The starting design was a 120-residue nanobody, modelled against a largely helical face of a bacterial 7,8-dihydroneopterin aldolase.

Target sequence: MNTLRLKNMKIFAYHGVNNYEKKFGAEFQIDLEITYDNNKSFISDKLKDVINYEEVYVDVEYCVKENKYNLIEALAEEILNFIMLKYTVVETSVVRVRKPFAPIKGIFDNIEFEIAKKRSDYE

Starting nanobody: QVQLQESGGGLVQAGGSLRLSCAASGSISNAYFIGWYRQAPGKQRELVAAIWGSGRIDYANSVKGRFTISRDNAANTVYLQMNSLKPEDTAVYYCNVAIKLSSGKYKNYWGQGTQVTVSS

Computed backbone of the complex, before any changes:
Amino acid sequence: MNTLRLKNMKIFAYHGVNNYEKKFGAEFQIDLEITYDNNKSFISDKLKDVINYEEVYVDVEYCVKENKYNLIEALAEEILNFIMLKYTVVETSVVRVRKPFAPIKGIFDNIEFEIAKKRSDYE
Amino acid sequence: QVQLQESGGGLVQAGGSLRLSCAASGSISNAYFIGWYRQAPGKQRELVAAIWGSGRIDYANSVKGRFTISRDNAANTVYLQMNSLKPEDTAVYYCNVAIKLSSGKYKNYWGQGTQVTVSS
């Protein structure tokens, strides 16, 4: 069982409940972790036998830019579902969405939502 | 409940063409995902072509320029036009439709598969 991690993908988009978030946007930070079993890649050393992380990045960027959600939870779920449906070799997926400059009275770096699903959640 | 039935498979010589059809028993116009997968003996099932609810189309690198996915929503049918077929395209081809339920979960519907055999 192998793990691929795309760490801290920075993507500008217009998610949020507040009017200023919807109008001006923000730079969201995304982590994706996927597990899969691909014994062929260790033997063949061929790109076609592994998950192409460049394609995965483009897919995540698509999900983030082509949607407009009020909640980062909904964005995270969309990314996760897209990955699980497109890449059937993936056994588990974890998506984390961080929202910098959260409009909350307090001292912290960001707000992060994490969602995880496994192949059994997709009959 | 949606039922899917593939047709159009068969034996074809290398370089030939086939057109696969997938007839759905219900509406697919609001599907989140429509895909053709294939599985050769001893290999994992792989995505060949997909249409997303947004209208985005994806192809596996091995079939780009040779295969075309399309759909006819009025006929509730999905197609896979396969040109310039190669022996490595030999597989069982499966149609898949994913529908987002009101619960937020996804229901996947699969066909029984249709055999495509490409002789050298």

All structures and binding effects described here were computed rather than measured. Numbering is sequential along each chain and follows no antibody scheme.

The binder's Tyr32 (CDR1) and Trp52 (CDR2) lay against a patch formed by target Glu78, Phe82, Leu85 and Lys86. Binder Arg56 and Asp58 formed salt bridges with target Asp59 and Lys86, respectively. Framework residues added contacts nearby, and CDR3 reached target Asn81 and the C-terminal Glu123.

The first step combined Tyr32Val, Trp52Glu and Lys107Ala. Tyr32 had hydrogen-bonded to target Glu78, Trp52 had covered target Phe82, Leu85 and Lys86, and Lys107 had touched target Glu123. Predicted affinity decreased, so the start remained the working design. The variant could not be placed reliably, perhaps because two aromatic contacts were removed together.

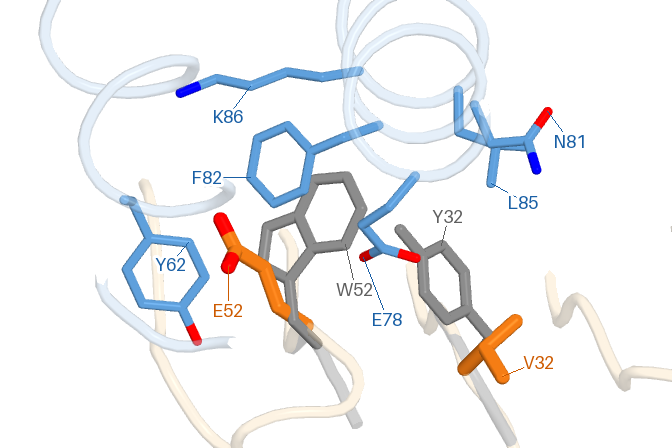
Trp52Glu and Tyr32Val laid onto the earlier pose near target Glu78, Phe82 and Leu85, with old side chains gray, new ones orange and target residues blue. Each close-up shows one of several predicted models, with close polar atoms joined by dashes; the text goes by what most predictions agree on, which may be fewer bonds.

Lys107Asn changed only the lysine resting on target Glu123. This mutation would probably leave binding untouched, and it was not kept. The asparagine only grazed Glu123, suggesting that the contact mattered little.

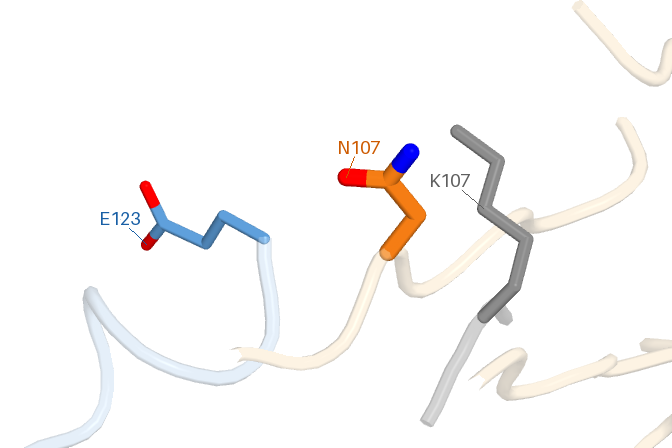
Lys107Asn beside target Glu123.

Tyr106Ile replaced a CDR3 tyrosine that lay against target Asn81 and hydrogen-bonded to it. Versus the working design, the variant was probably a far stronger binder, and it was carried forward. Ile106 nestled against target Asn81 and Tyr122, while binder Lys100 gained a salt bridge to target Glu78. The compact hydrophobic side chain may have let the loop settle more snugly.

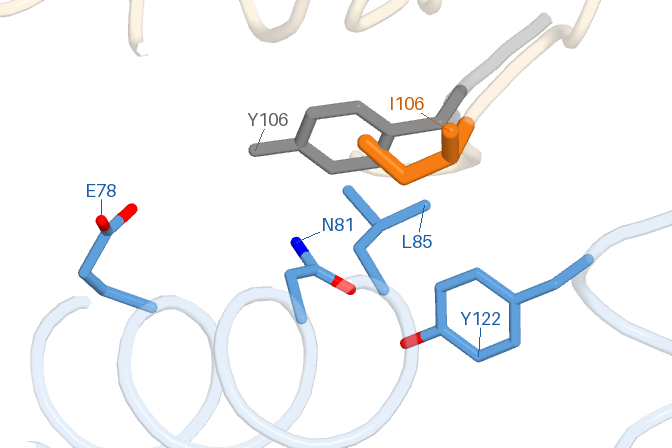
Tyr106Ile among target Glu78, Asn81, Leu85 and Tyr122.

Next came Trp52Phe, Ser102Pro and Lys105Arg. Trp52 had contacted target Phe82 and Leu85, while the other two had no steady partner. Interaction was predicted to be disfavoured, and the set was dropped. Phe52 reached only Phe82, and Pro102 and Arg105 found no lasting contact, so reduced hydrophobic coverage was a plausible cause.

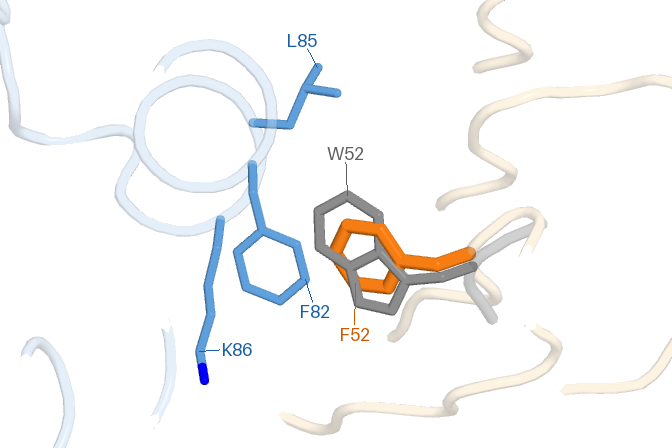
Trp52Phe with target Phe82, Leu85 and Lys86.

Trp52Phe was then made alone, shrinking the same ring over target Phe82 and Leu85. Computed affinity decreased, and tryptophan stayed. The Leu85 contact disappeared again, as did the salt bridge from binder Lys100 to target Glu78. In this setting, the smaller ring appeared sufficient to cause a loss.

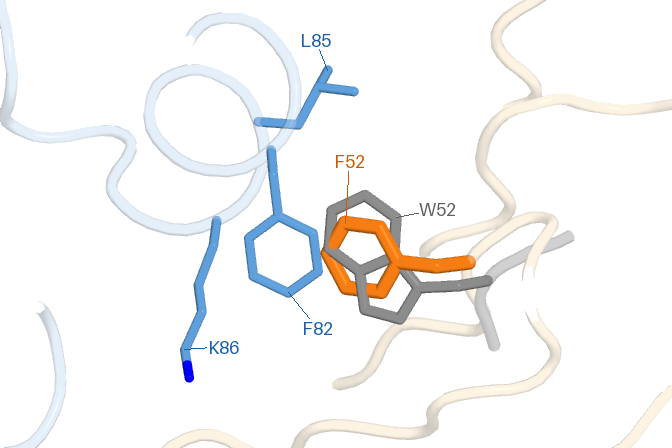
Trp52Phe alone, facing target Phe82, Leu85 and Lys86.

The following step joined Tyr32Phe, Asp58Gly and Ala98Asp. Tyr32 had hydrogen-bonded to target Glu78, Asp58 by now only brushed target Phe82 and Lys86, and Ala98 skimmed target Leu85. These mutations would probably compromise binding severely, and none was kept. No dependable pose emerged. Losing the hydroxyl, loosening CDR2 or placing a charge beside leucine could each have contributed.

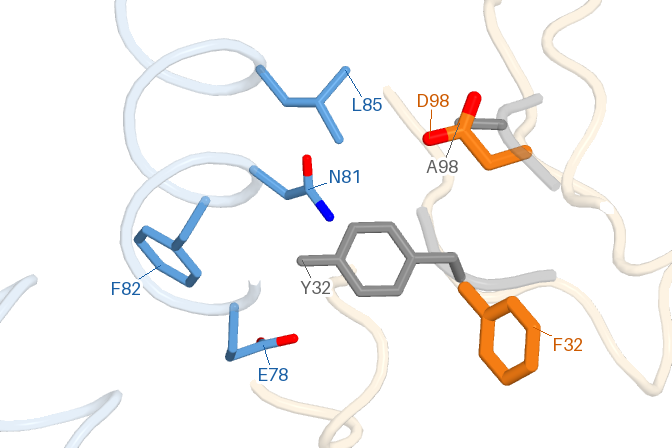
Tyr32Phe and Ala98Asp laid onto the earlier pose near target Glu78, Asn81, Phe82 and Leu85.

Asn108Gln lengthened a side chain that hydrogen-bonded to the backbone of target Tyr122. The variant was predicted to be the stronger binder and became the working design. Gln108 retained that bond and also reached target Leu85, so the extra methylene seemed to add packing at no polar cost.

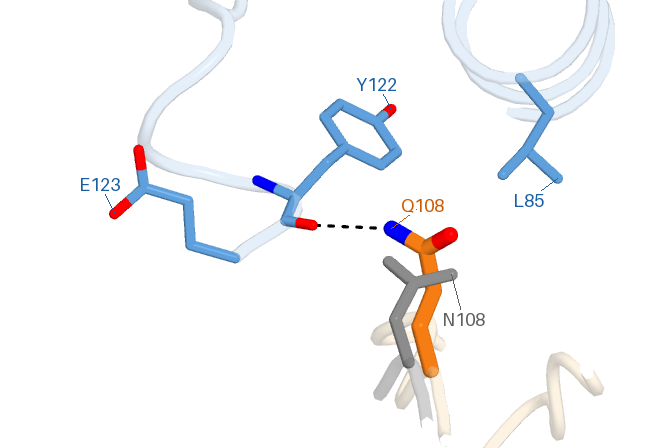
Asn108Gln with target Leu85, Tyr122 and Glu123.

Arg56Lys altered a residue that paired with target Asp59, leaned on Tyr62 and sat near the like-charged Lys86. Interaction was expected to be unaffected, and arginine stayed. Lys56 lost the salt bridge but touched target Tyr62 and Phe82. Meanwhile, binder Asp58 paired with target Lys86 but approached the negative Asp59. Gains and losses may have cancelled.

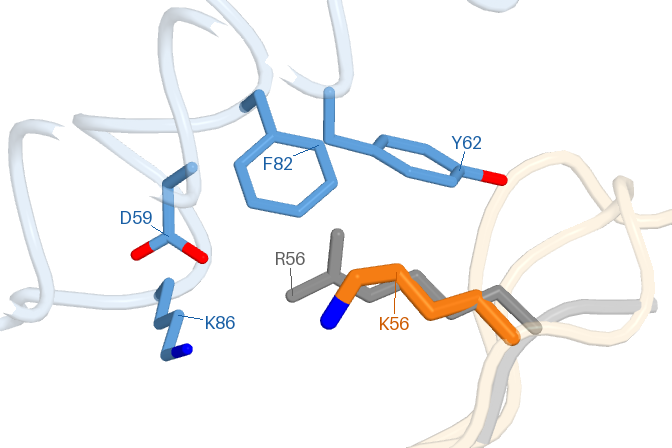
Arg56Lys among target Asp59, Tyr62, Phe82 and Lys86.

Ala98Val enlarged a residue that scarcely reached target Leu85. Predicted affinity matched that of the working design, which was retained. Val98 pressed against Leu85 while binder Gln108 lost its contact there, apparently trading one for the other.

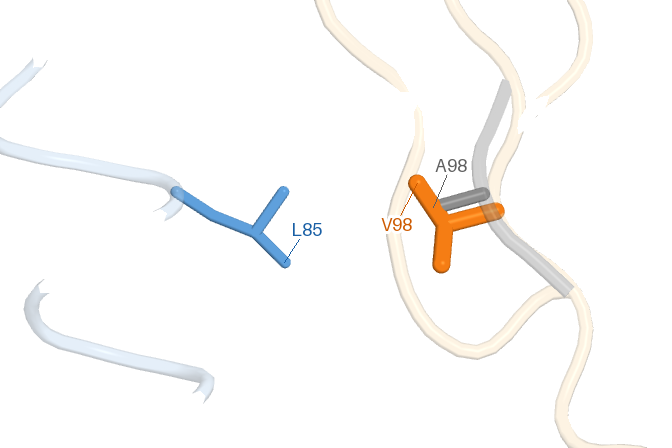
Ala98Val next to target Leu85.

Another step combined Trp52Phe, Asp58Phe and Lys105Arg. Trp52 had covered target Phe82 and Leu85, Asp58 had lightly touched target Phe82 and Lys86, and Lys105 had lacked a steady contact. Together these would probably improve binding, and all three were carried forward.

The pose shifted. Phe58 lay against target Tyr62, Phe82 and Lys86, Phe52 touched target Phe82, and Arg105 met target Asp121. New hydrogen bonds linked binder Tyr32 to target Asn81 and the backbone of binder Ile57 to target Tyr62, while framework contacts with target Thr88 were lost. A ring at 58 plausibly suited its aromatic neighbours better than a carboxylate, perhaps offsetting the smaller ring at 52, but no variant isolated its contribution.

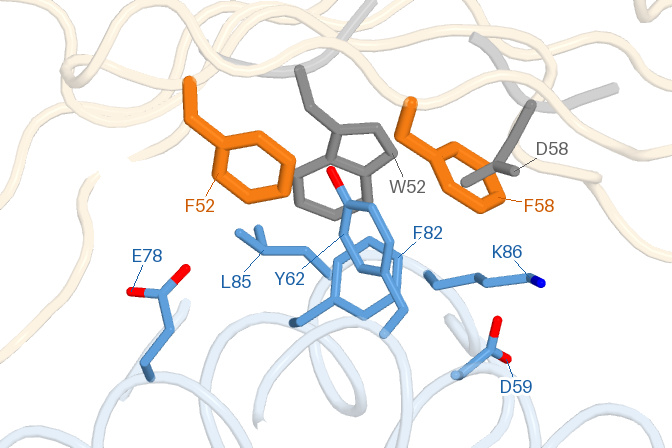
Trp52Phe and Asp58Phe near target Tyr62, Phe82, Leu85 and Lys86.

Phe52Tyr added a hydroxyl to the ring touching target Phe82. The variant was probably an equally good binder, and phenylalanine stayed. Tyr52 instead contacted and hydrogen-bonded to target Glu78, seemingly an even exchange.

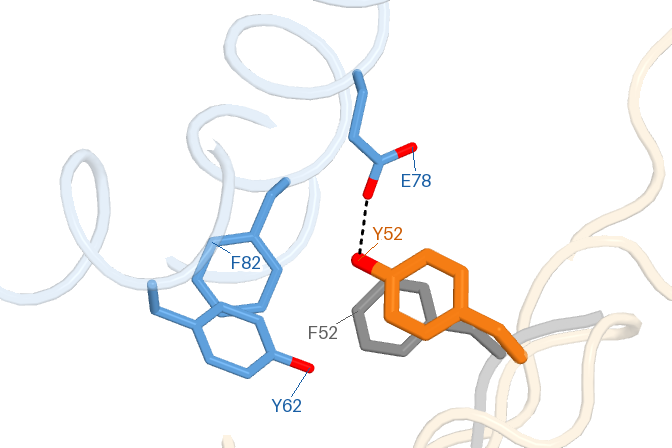
Phe52Tyr with target Tyr62, Glu78 and Phe82.

Ile106Asp changed the residue lying against target Asn81 and Tyr122, whose backbone hydrogen-bonded to those of target Asp121 and Glu123. Interaction was predicted to be strongly disfavoured, and isoleucine stayed. Asp106 kept the backbone bonds and even formed a salt bridge with target Lys117, but it left Asn81, and binder Tyr32 lost both its hydrogen bonds. The new ion pair probably could not repay those losses and the cost of stripping water from a carboxylate.

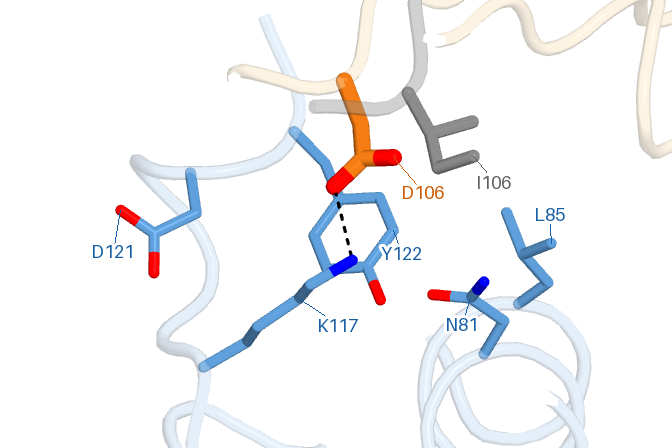
Ile106Asp among target Asn81, Lys117, Asp121 and Tyr122.

Arg56Tyr was then tried with the reversions Phe58Asp and Arg105Lys. On the target, Arg56 had touched Tyr62 and Glu66, Phe58 had covered Tyr62, Phe82 and Lys86, and Arg105 had met Asp121. Modelled affinity fell sharply, and the set was discarded. Tyr56 touched target Tyr62 and Phe82, Asp58 paired with target Lys86 but sat near Asp59, and Lys105 only grazed target Glu123. Hydrogen bonds from the binder's backbone to target Tyr62 and Asp121 vanished. Much of the earlier shift seemed undone, though no single mutation could be blamed.

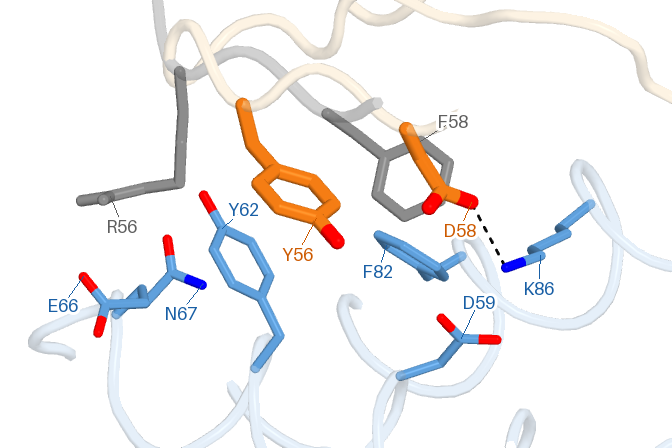
Arg56Tyr and Phe58Asp near target Asp59, Tyr62, Glu66, Phe82 and Lys86.

Lys100His, Ile106Arg and Gln108Lys came together in CDR3. Lys100 by now paired with target Glu77, Ile106 lay against target Asn81 and Tyr122, and Gln108 linked target Leu85 to the C-terminal tail. The variant was probably a far weaker binder and was not adopted. Its placement was uncertain, so contacts could not explain the result. Removing a salt bridge while charging two packed positions may have disrupted the loop.

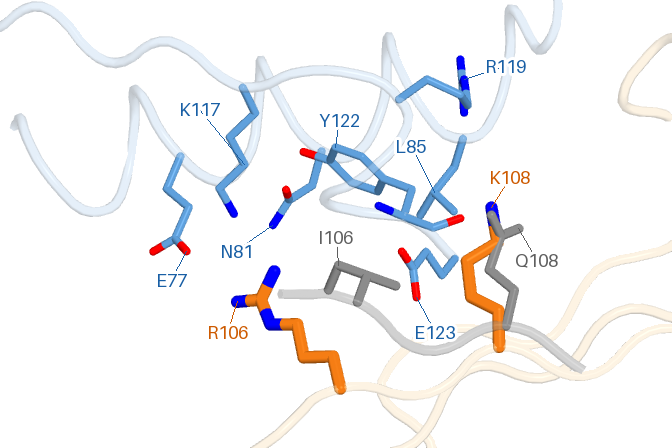
Ile106Arg and Gln108Lys laid onto the earlier pose near target Asn81, Leu85, Lys117, Arg119 and Tyr122.

Tyr32Arg replaced the tyrosine that hydrogen-bonded to target Glu78 and Asn81 and rested on Leu85. This would probably compromise binding greatly, and tyrosine stayed. Arg32 formed a salt bridge with target Glu77 but kept none of the old contacts, and binder Arg56 lost its contact with target Tyr62. One charge pair seemed a poor substitute for a ring that both packed and hydrogen-bonded.

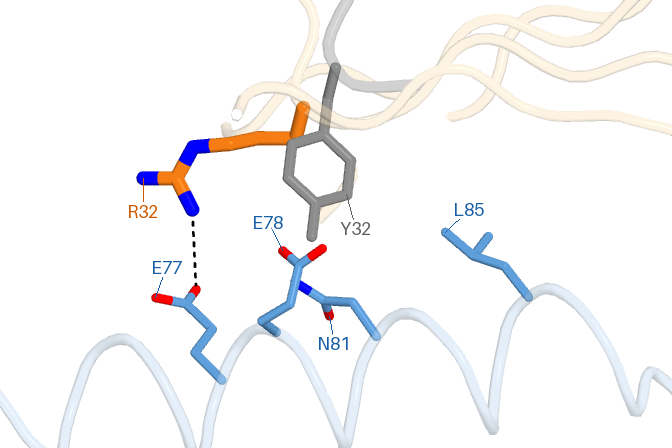
Tyr32Arg with target Glu77, Glu78, Asn81 and Leu85.

The best design overall carried Trp52Phe, Asp58Phe, Lys105Arg, Tyr106Ile and Asn108Gln. It was predicted to bind far better than the start, through a confidently modelled interface.

Final nanobody: QVQLQESGGGLVQAGGSLRLSCAASGSISNAYFIGWYRQAPGKQRELVAAIFGSGRIFYANSVKGRFTISRDNAANTVYLQMNSLKPEDTAVYYCNVAIKLSSGRIKQYWGQGTQVTVSS

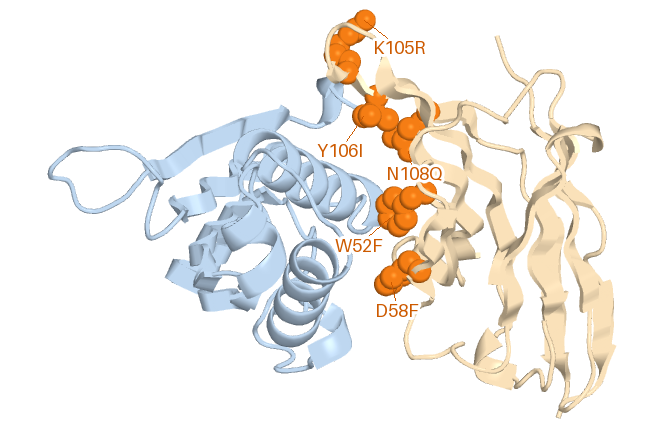
The whole final complex, with the target pale blue, the binder pale orange and side chains that differ from the start as orange spheres.

For this target, the predictions favoured covering Tyr62, Phe82 and Leu85 with nonpolar surface while hydrogen-bonding to the backbone of its C-terminal tail. On the binder, the clearest preferences were tyrosine at 32 for packing and hydrogen bonds, compact hydrophobic isoleucine at 106, and glutamine at 108 to reach both helix and tail. Phe58 and Arg105 were favoured as part of a set with Phe52. Position 52 did better with tryptophan than phenylalanine before the pose shifted, and accepted phenylalanine or tyrosine afterwards. Positions 56, 98 and 107 tolerated the modest single changes tried. The predictions argued against putting charges at the packed positions 32 and 106, even where a new salt bridge could form.